The target is a fimbrial protein from Vibrio.

Target sequence: INMKKILFLVGVSSCLLTGQALATSGNATLSSSGNLVASSCDFELQDTTGSPLSSVSLPDISESNVFKLTNNGLATDEFGSPFQLAFSNCENTESIRMTYSEDAQTGTAEGINLVLVDASVKQDPSSIPNLFISGASTGVKQFSINYERNVENNEDVVIGSAAKVFNFVVTYL

Starting antibody Fv, numbered sequentially along each chain: VH: EVKLVESGGDLVKPGGSLKLSCAASGFTFSNYDMSWVRQTPDKRLEWVATIYKGSSSPYYPDSVKGRFTISRDNAKNTLYLQIDSLKSEDTAIYFCARLVGNSLFLYWGQGTSVTVSS VL: DIVMTQSPATLSVTPGDRVSLSCRASQTINKLLHWYQQKSHESPRLLIKFATRLVSGIPSRFSGSGSGSDFTLSINSVEPEDVGVYYCQNRHGATYTFGGGTKLEIK

Here is the predicted structure of the unmutated complex.
């Protein structure tokens, strides 16, 4: 049912409907930087079709789907938003290293964090493996941003918005 | 039982430094965000640092940024607060607190007292 | 930053009284408002989370109300053990802000 049709009906503040907005939304801003002076490759953050991007919007996750997760559990891949780090024009590079940092999460949601994921495994900057270029002049490394539940009790889940900035730093070896 | 025990509070002179510790037990320390909250002599509570369980950089209010450094040793289940360039305004009882989710300070230690006096 | 303003600064009551403590945020914070009690020589204790949700183990005489920027902690029949200071707290962005506190005392 379209909410706008319901707005013709006088005095129904529940036209916002209690079932509407029963989901947490996620937005991740992706920022990258490199050592401009020492670069032997070009790097770009892209969607999975190869178009440049600077943010991803995650699929909404309902309160009931958050309730199915355990504390520190990741949402299933359907709630994630894939992106890729593309590299090109690489010369004489034996390997590259990627690190990242996160700004503090903002927004109104509680009990949910945005996290970086590689192949369904949550990443931590202290443990990200090196990227290697085995003589290739171009390539991509795919990641996702997904939701992680960070509360033990369902009563501590509050639906709302979640936003986080992920800052990627590429270092040439 | 969740337990947080602060130590390292002392009487120090302005411009000095101090390192506070918080020993944690009764929970998997590495799974939780941790904060320091201080209570000044006028009984006001002021948050001073948060360190996250994951990769997010620690965060500080402007009033202490650059002078306070929060850190953790997950192998020792210990939270730390390094306080440099101490000012008289830093006189307070310092509490270690465990966050639940993003905004709840559910568990608190008993506090350790820091006095900055000439 | 958000400013959290509590009133009154001190509230003197007789056991059995119904009391209300006020907390006002300088901008809307929806329901992201928590209440703490601190008794003399003790650490703060969480009473109410998300403006209205009573924490397990806290007596039912405590309740919270409000949304947006104006919030109230109510005690429907004050007991002598309720003496202490009450703080509201919010997280906005990555910062945590406490109100100045309301001291509850018995006449």
């Amino acid at each position: 049912i379209n909410m706008k049709k319901i707005l013709f009906l006088v005095g129904v503040s529940s036209c916002l409907l209690t079932g509407q907005a029963l989901a947490t939304s996620g937005n991740a801003t992706l920022s990258s930087s490199g050592n401009l002076v020492a670069s032997s490759c070009d790097f770009e953050l892209q969607d999975t079709t190869g178009s440049p991007l600077s943010s991803v919007s995650l699929p909404d996750i309902s309160e009931s789907n958050v309730f199915k997760l355990t504390n520190n559990g990741l949402a299933t891949d359907e709630f994630g938003s894939p992106f890729q780090l593309a590299f090109s024009n690489c010369e004489n590079t034996e390997s590259i290293r990627m690190t990242y940092s996160e700004d503090a999460q903002t927004g109104t949601a509680e009990g949910i964090n945005l996290v970086l994921v590689d192949a369904s495994v949550k990443q931590d900057p202290s443990s990200i493996p090196n990227l290697f270029i085995s003589g290739a002049s171009t390539g991509v490394k795919q990641f996702s941003i997904n939701y992680e539940r960070n509360v033990e009790n369902n009563e501590d889940v509050v639906i709302g918005s979640a936003a986080k900035v992920f800052n990627f730093v590429v270092t040439y070896l | 039982e969740v337990k947080l025990v602060e130590s390292g509070g002392d009487l120090v002179k302005p411009g000095g430094s101090l390192k506070l510790s918080c020993a944690a037990s009764g929970f998997t320390f590495s799974n939780y965000d941790m904060s320091w909250v201080r209570q000044t002599p006028d009984k006001r509570l002021e948050w001073v640092a948060t360190i996250y369980k994951g990769s997010s950089s620690p965060y500080y209010p402007d009033s202490v940024k650059g002078r306070f450094t929060i850190s953790r040793d997950n192998a020792k289940n210990t939270l730390y607060l390094q306080i440099d360039s101490l000012k008289s305004e830093d006189t307070a009882i310092y509490f270690c607190a465990r966050l639940v989710g993003n905004s709840l300070f559910l568990y608190w230690g008993q506090g350790t007292s820091v006095t900055v006096s000439s | 930053d958000i400013v959290m303003t509590q009133s009154p600064a001190t509230l003197s009551v007789t056991p059995g009284d119904r009391v209300s403590l006020s907390c006002r945020a300088s901008q809307t914070i929806n329901k992201l408002l928590h209440w703490y009690q601190q008794k003399s020589h003790e650490s703060p204790r969480l009473l109410i989370k998300f403006a209205t949700r009573l924490v397990s183990g806290i007596p039912s005489r405590f309740s919270g109300s409000g949304s947006g920027s104006d919030f109230t902690l109510s005690i429907n029949s004050v007991e002598p053990e309720d003496v202490g200071v009450y703080y509201c707290q919010n997280r906005h962005g990555a910062t945590y802000t406490f109100g100045g506190g309301t001291k509850l005392e018995i006449k």

All structures and effects on binding described here are computed predictions, not measurements.

The first variant combines heavy-chain N31P/K53Q with light-chain K49L, and its predicted affinity is far lower than that of the starting template. In the template, light-chain framework Lys49 forms salt bridges with target Glu155 and Asp156. Heavy-chain Lys53 (CDR-H2) pairs with target Glu148 and hydrogen-bonds to target Asn72, which heavy-chain Asn31 (CDR-H1) only grazes. The variant has no reliable bound model. Lost charge pairing is a plausible cause, though the proline could also contribute.

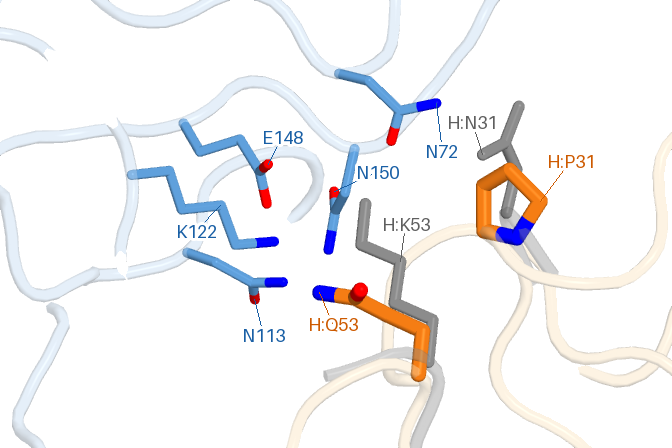
Heavy-chain N31P/K53Q is overlaid on the template's pose near target Asn72 and Glu148, with old side chains gray, new ones orange and target residues blue. Each close-up shows one of several predicted models, with close polar atoms joined by dashes; only those that persist from model to model count as bonds in the text.

Heavy-chain Y32M, in CDR-H1, sharply lowers predicted affinity. The tyrosine hydrogen-bonds to target Glu152, and with methionine the antibody cannot be placed with confidence. Methionine has neither the hydroxyl nor the rigid ring that positions it, which suggests that this bond matters.

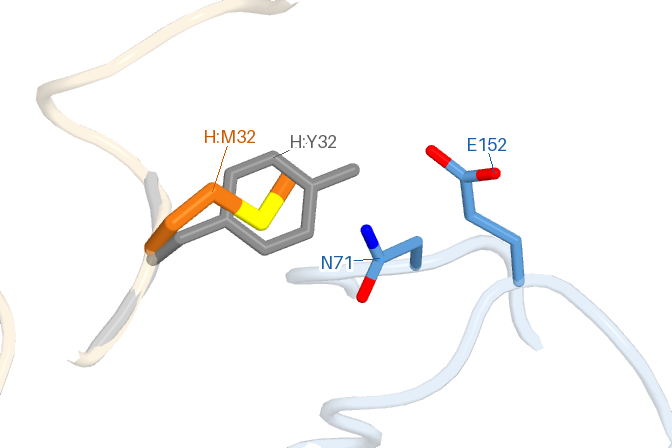
Heavy-chain Y32M is overlaid on the template's pose beside target Asn71 and Glu152.

With heavy-chain S56H/S57D and light-chain F50M, predicted affinity is much lower. The CDR-H2 serines hydrogen-bond to target Glu102, while light-chain Phe50 (CDR-L2) rests against target Glu110, Asp156 and Val158. No dependable complex emerges. An aspartate near a glutamate may be repelled, and methionine may pack less well than a flat ring, but these effects cannot be separated.

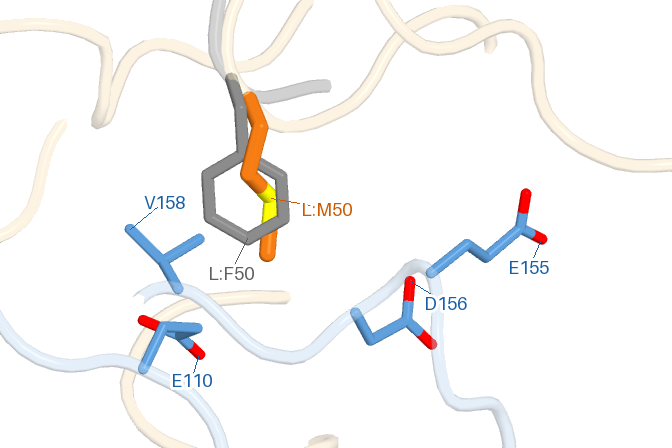
Light-chain F50M is shown with target Glu110, Asp156 and Val158.

Heavy-chain N102Y, in CDR-H3, raises predicted affinity and gives a new template. Both residues hydrogen-bond to target Asn113 and, through their backbone, to target Glu110. Tyrosine gives up packing against target Glu110 and a bond to the backbone of target Gly111, and lies against target Gln105 instead. Heavy-chain Ser56 also gains a bond to the backbone of target Asp103. In this setting, the ring seems to add useful packing while preserving polar contact.

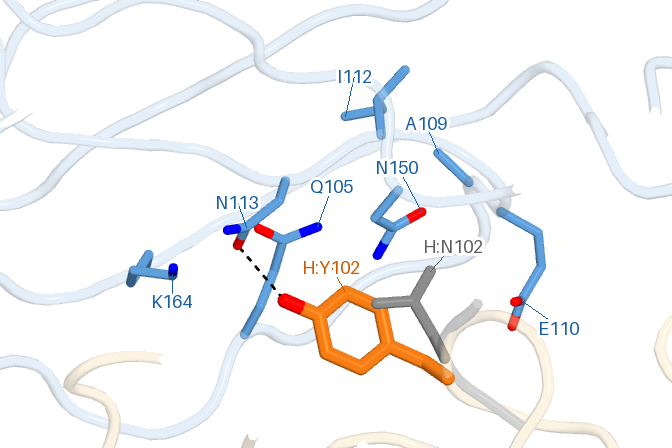
Heavy-chain N102Y appears among target Gln105, Glu110 and Asn113.

Pairing heavy-chain Y52S with light-chain R91P lowers predicted affinity. Heavy-chain Tyr52 (CDR-H2) sits against target Ala104, and light-chain Arg91 (CDR-L3) hydrogen-bonds to the backbone of target Gln105. Neither replacement holds a lasting contact, and nearby CDR-H2 serines lose interactions too. New CDR-H3 contacts, including those with target Val151 and Lys164, apparently do not compensate.

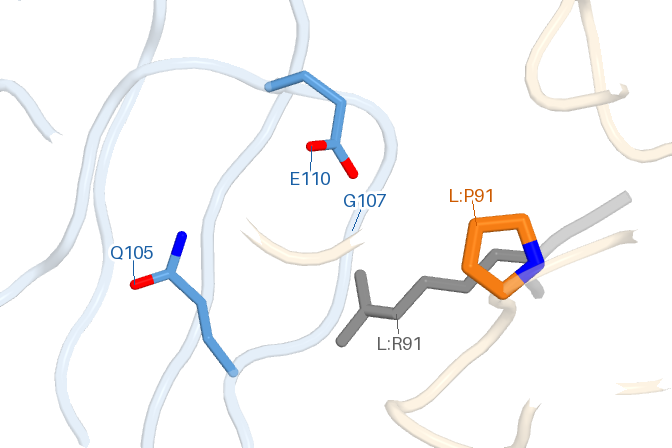
Light-chain R91P is drawn with target Gln105, Gly107 and Glu110.

Predicted affinity falls steeply for heavy-chain Y102L/S103K with light-chain L32H. Leucine cannot reproduce the tyrosine's side-chain bond to target Asn113, and a long lysine replaces the small CDR-H3 serine that bonds to target Glu110. Light-chain Leu32 (CDR-L1) touches target Thr108 in the template. Without a trustworthy model of the variant, the loss cannot be assigned, but adding positive charge near an acidic residue is evidently no guarantee of improvement.

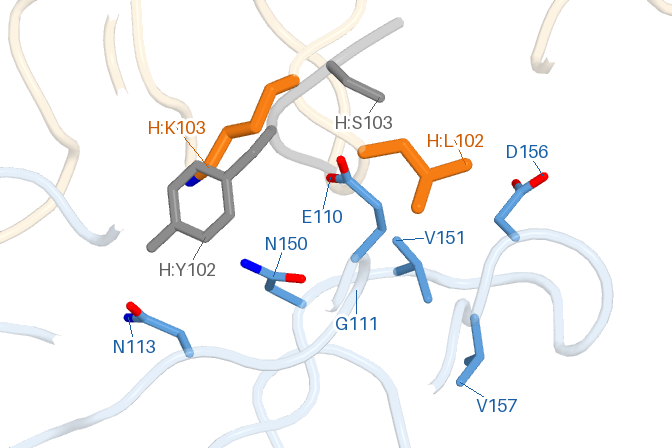
Heavy-chain Y102L/S103K is shown near target Glu110, Asn113 and Asp156.

Heavy-chain K53E/Y102R with light-chain L32R gives far lower predicted affinity. The charge reversal removes the lysine that hydrogen-bonds to target Asn72, while flexible, charged arginines replace side chains lying against target Gln105 and Thr108. The binding geometry becomes uncertain, and any of these substitutions could be responsible.

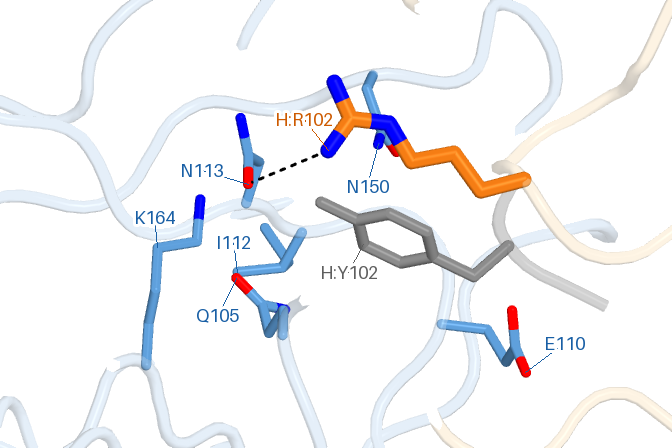
Heavy-chain Y102R appears with target Gln105, Glu110 and Lys164.

For heavy-chain Y102G alone, predicted affinity is much lower. Glycine has no side chain to meet target Gln105 or Asn113, and no convincing complex is found. Lost contacts and a more flexible CDR-H3 are both reasonable explanations.

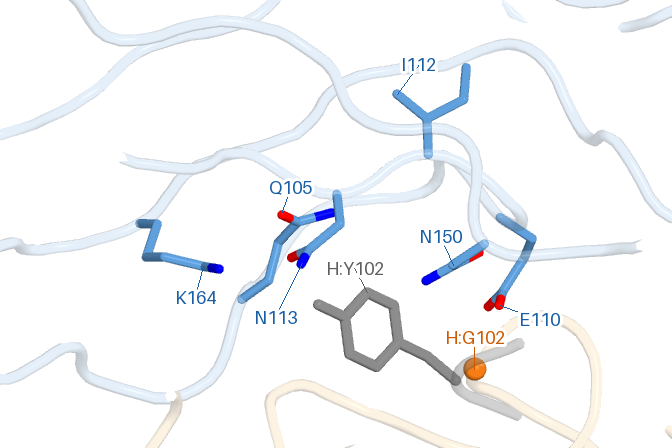
Heavy-chain Y102G is drawn beside target Gln105, Glu110 and Asn113.

Combining heavy-chain Y102H with light-chain L32F/F50V yields lower predicted affinity. Histidine trades the bond to target Asn113 for bonds to target Gln105, Asn150 and the Ile112 backbone, and light-chain Phe32 reaches target Val158 as well as Thr108. However, light-chain Val50 keeps none of the phenylalanine's packing, and light-chain Lys49 stops packing against target Glu155. These losses may outweigh the gains, although F50V is not tested alone.

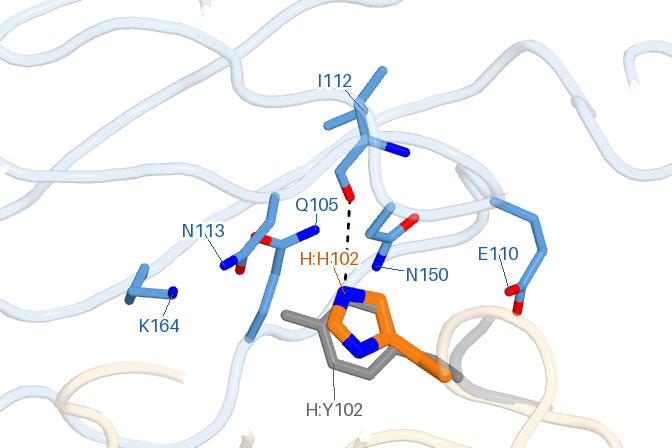
Heavy-chain Y102H is shown among target Gln105, Ile112 and Asn150.

Heavy-chain S55G with light-chain L32H/R53K has higher predicted affinity and becomes the template. Light-chain His32 hydrogen-bonds to the backbone of target Thr108, which a leucine side chain cannot do. Light-chain Lys53 (CDR-L2) keeps the arginine's bond to the backbone of target Glu155. In CDR-H2, glycine gives up the serine's contacts with target Glu102 and Pro125, and neighbouring serines lose bonds to target Glu102 and Asp103. In exchange, heavy-chain Gly54 bonds through its backbone to target Ser126, and heavy-chain Ser56 meets target Pro125. The benefit could come from either chain.

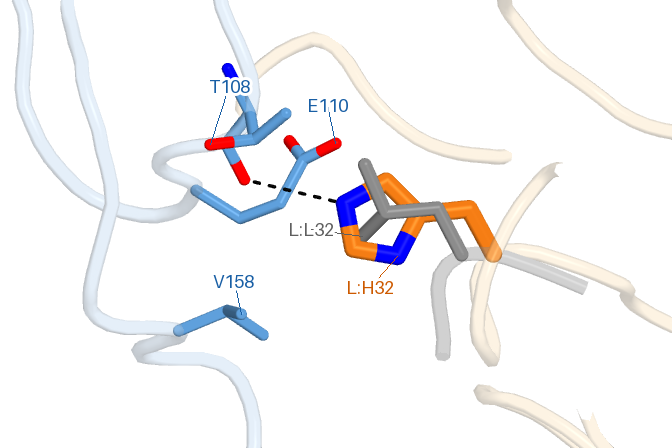
Light-chain L32H appears beside target Thr108, Glu110 and Val158.

Heavy-chain R98T, at the base of CDR-H3, makes predicted affinity far lower. The arginine only brushes target Glu152, so direct contacts do not explain why the variant lacks a credible bound model. Arginine may support the loop's shape or supply favorable charge near an acidic surface.

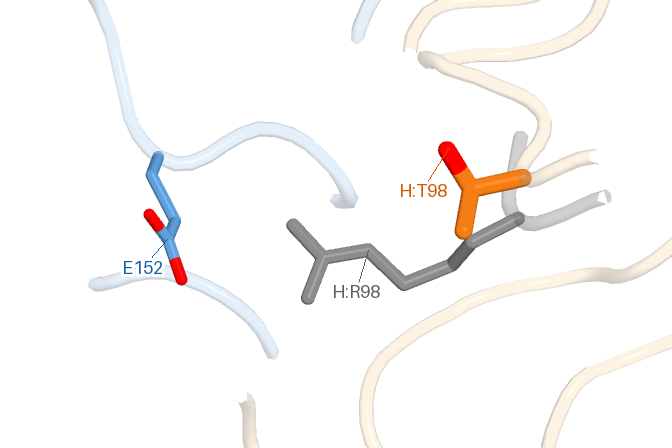
Heavy-chain R98T is drawn with target Glu152.

Heavy-chain L104Y, in CDR-H3, leaves predicted affinity essentially unchanged and is not carried forward. Leucine makes no persistent target contact, whereas tyrosine lies against target Asp156 and hydrogen-bonds to it. The cost of stripping water from the aspartate may cancel the benefit of the new bond.

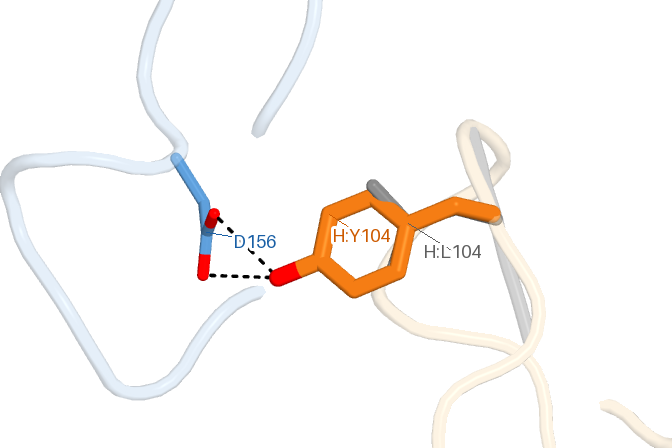
Heavy-chain L104Y is shown beside target Asp156.

With heavy-chain G54S and light-chain G93D, predicted affinity is higher, and both enter the template. Heavy-chain Ser54 (CDR-H2) keeps the glycine's backbone bond to target Ser126. Light-chain Gly93 (CDR-L3) skims target Gln105 and Thr106, and the aspartate skims only the latter. These contacts explain little. Heavy-chain Tyr102 does gain a bond to target Gln105, and replacing glycines may steady the loops.

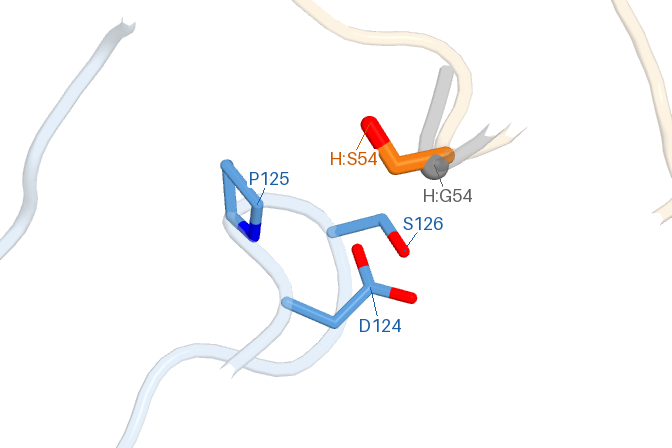
Heavy-chain G54S appears with target Asp124, Pro125 and Ser126.

Heavy-chain S57G/Y102N with light-chain H32L has about the same predicted affinity, so the template stays. Heavy-chain Gly57 loses most of the serine's contact with target Glu102, though heavy-chain Ser56 gains a bond there. Heavy-chain Asn102 exchanges contacts with target Gln105 and Asn113 for bonds to target Glu110 and Asn150. Light-chain Leu32 loses the bond to target Thr108 but packs against it. The trades appear to balance.

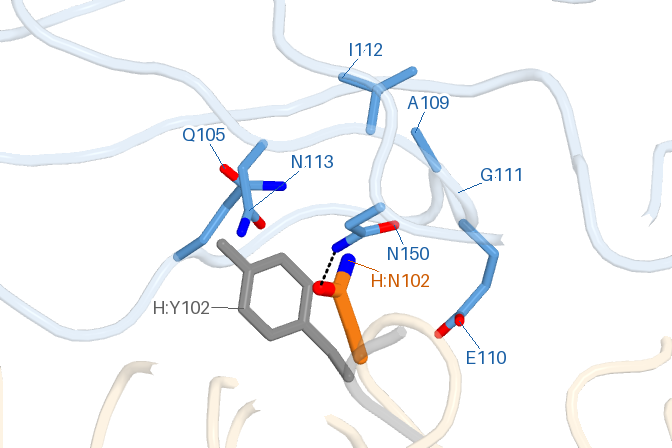
Heavy-chain Y102N is drawn among target Gln105, Glu110 and Asn150.

Heavy-chain Y102N on its own leaves predicted affinity roughly level and is not adopted. Asparagine hydrogen-bonds to target Asn150 in place of the tyrosine's bonds and packing at target Gln105 and Asn113. Tyrosine's earlier advantage is no longer evident, which suggests that a substitution's value depends on the rest of the sequence.

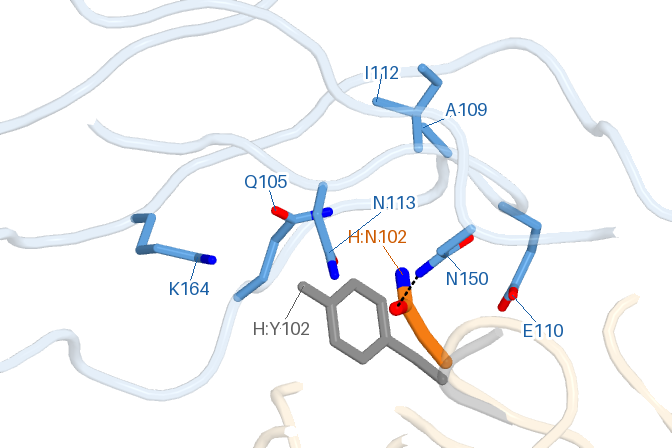
Heavy-chain Y102N is shown with target Gln105, Asn113 and Asn150.

The best design carries heavy-chain G54S/S55G/N102Y and light-chain L32H/R53K/G93D. Its predicted affinity is far higher than that of the starting antibody, and its interface is modelled with confidence.

Final sequence: VH: EVKLVESGGDLVKPGGSLKLSCAASGFTFSNYDMSWVRQTPDKRLEWVATIYKSGSSPYYPDSVKGRFTISRDNAKNTLYLQIDSLKSEDTAIYFCARLVGYSLFLYWGQGTSVTVSS VL: DIVMTQSPATLSVTPGDRVSLSCRASQTINKHLHWYQQKSHESPRLLIKFATKLVSGIPSRFSGSGSGSDFTLSINSVEPEDVGVYYCQNRHDATYTFGGGTKLEIK

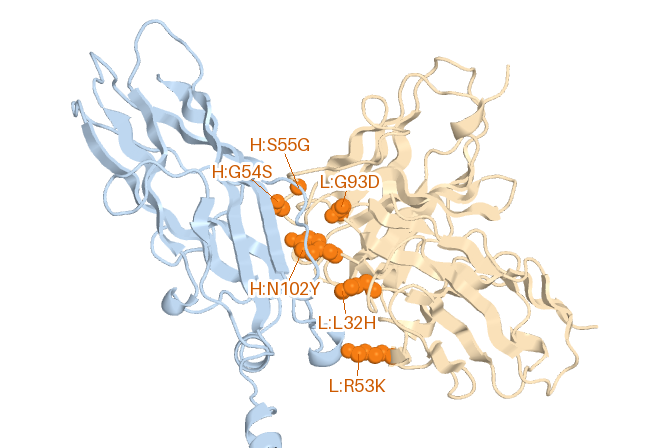
The whole final complex shows the target in pale blue, the antibody in pale orange and the side chains that differ from the start as orange spheres.

Against this largely acidic, loop-rich site, the predictions favor hydrogen-bond donors, well-placed positive charges and aromatic rings. Single substitutions give the clearest evidence, all in the heavy chain: keep Tyr32 facing target Glu152, keep Arg98 despite its slight contact, and give position 102 a side chain able to hydrogen-bond to target Asn113 or Asn150. Tyrosine and asparagine serve about equally there in the final design.

Combined substitutions give more tentative support to heavy-chain Lys53 and light-chain Lys49 for salt bridges, heavy-chain Tyr52 and light-chain Phe50 for aromatic packing, and heavy-chain Ser103 and light-chain Arg91 for hydrogen bonds. Small residues appear to suit heavy-chain positions 54 to 57, near target Glu102, Pro125 and Ser126, while light-chain position 32 accepts histidine or leucine.

The predictions disfavor glycine at heavy-chain position 102, as well as combinations that remove the salt-bridging lysines or those packing rings. They also caution against judging a substitution by its contacts alone, since a new hydrogen bond can leave predicted affinity where it was.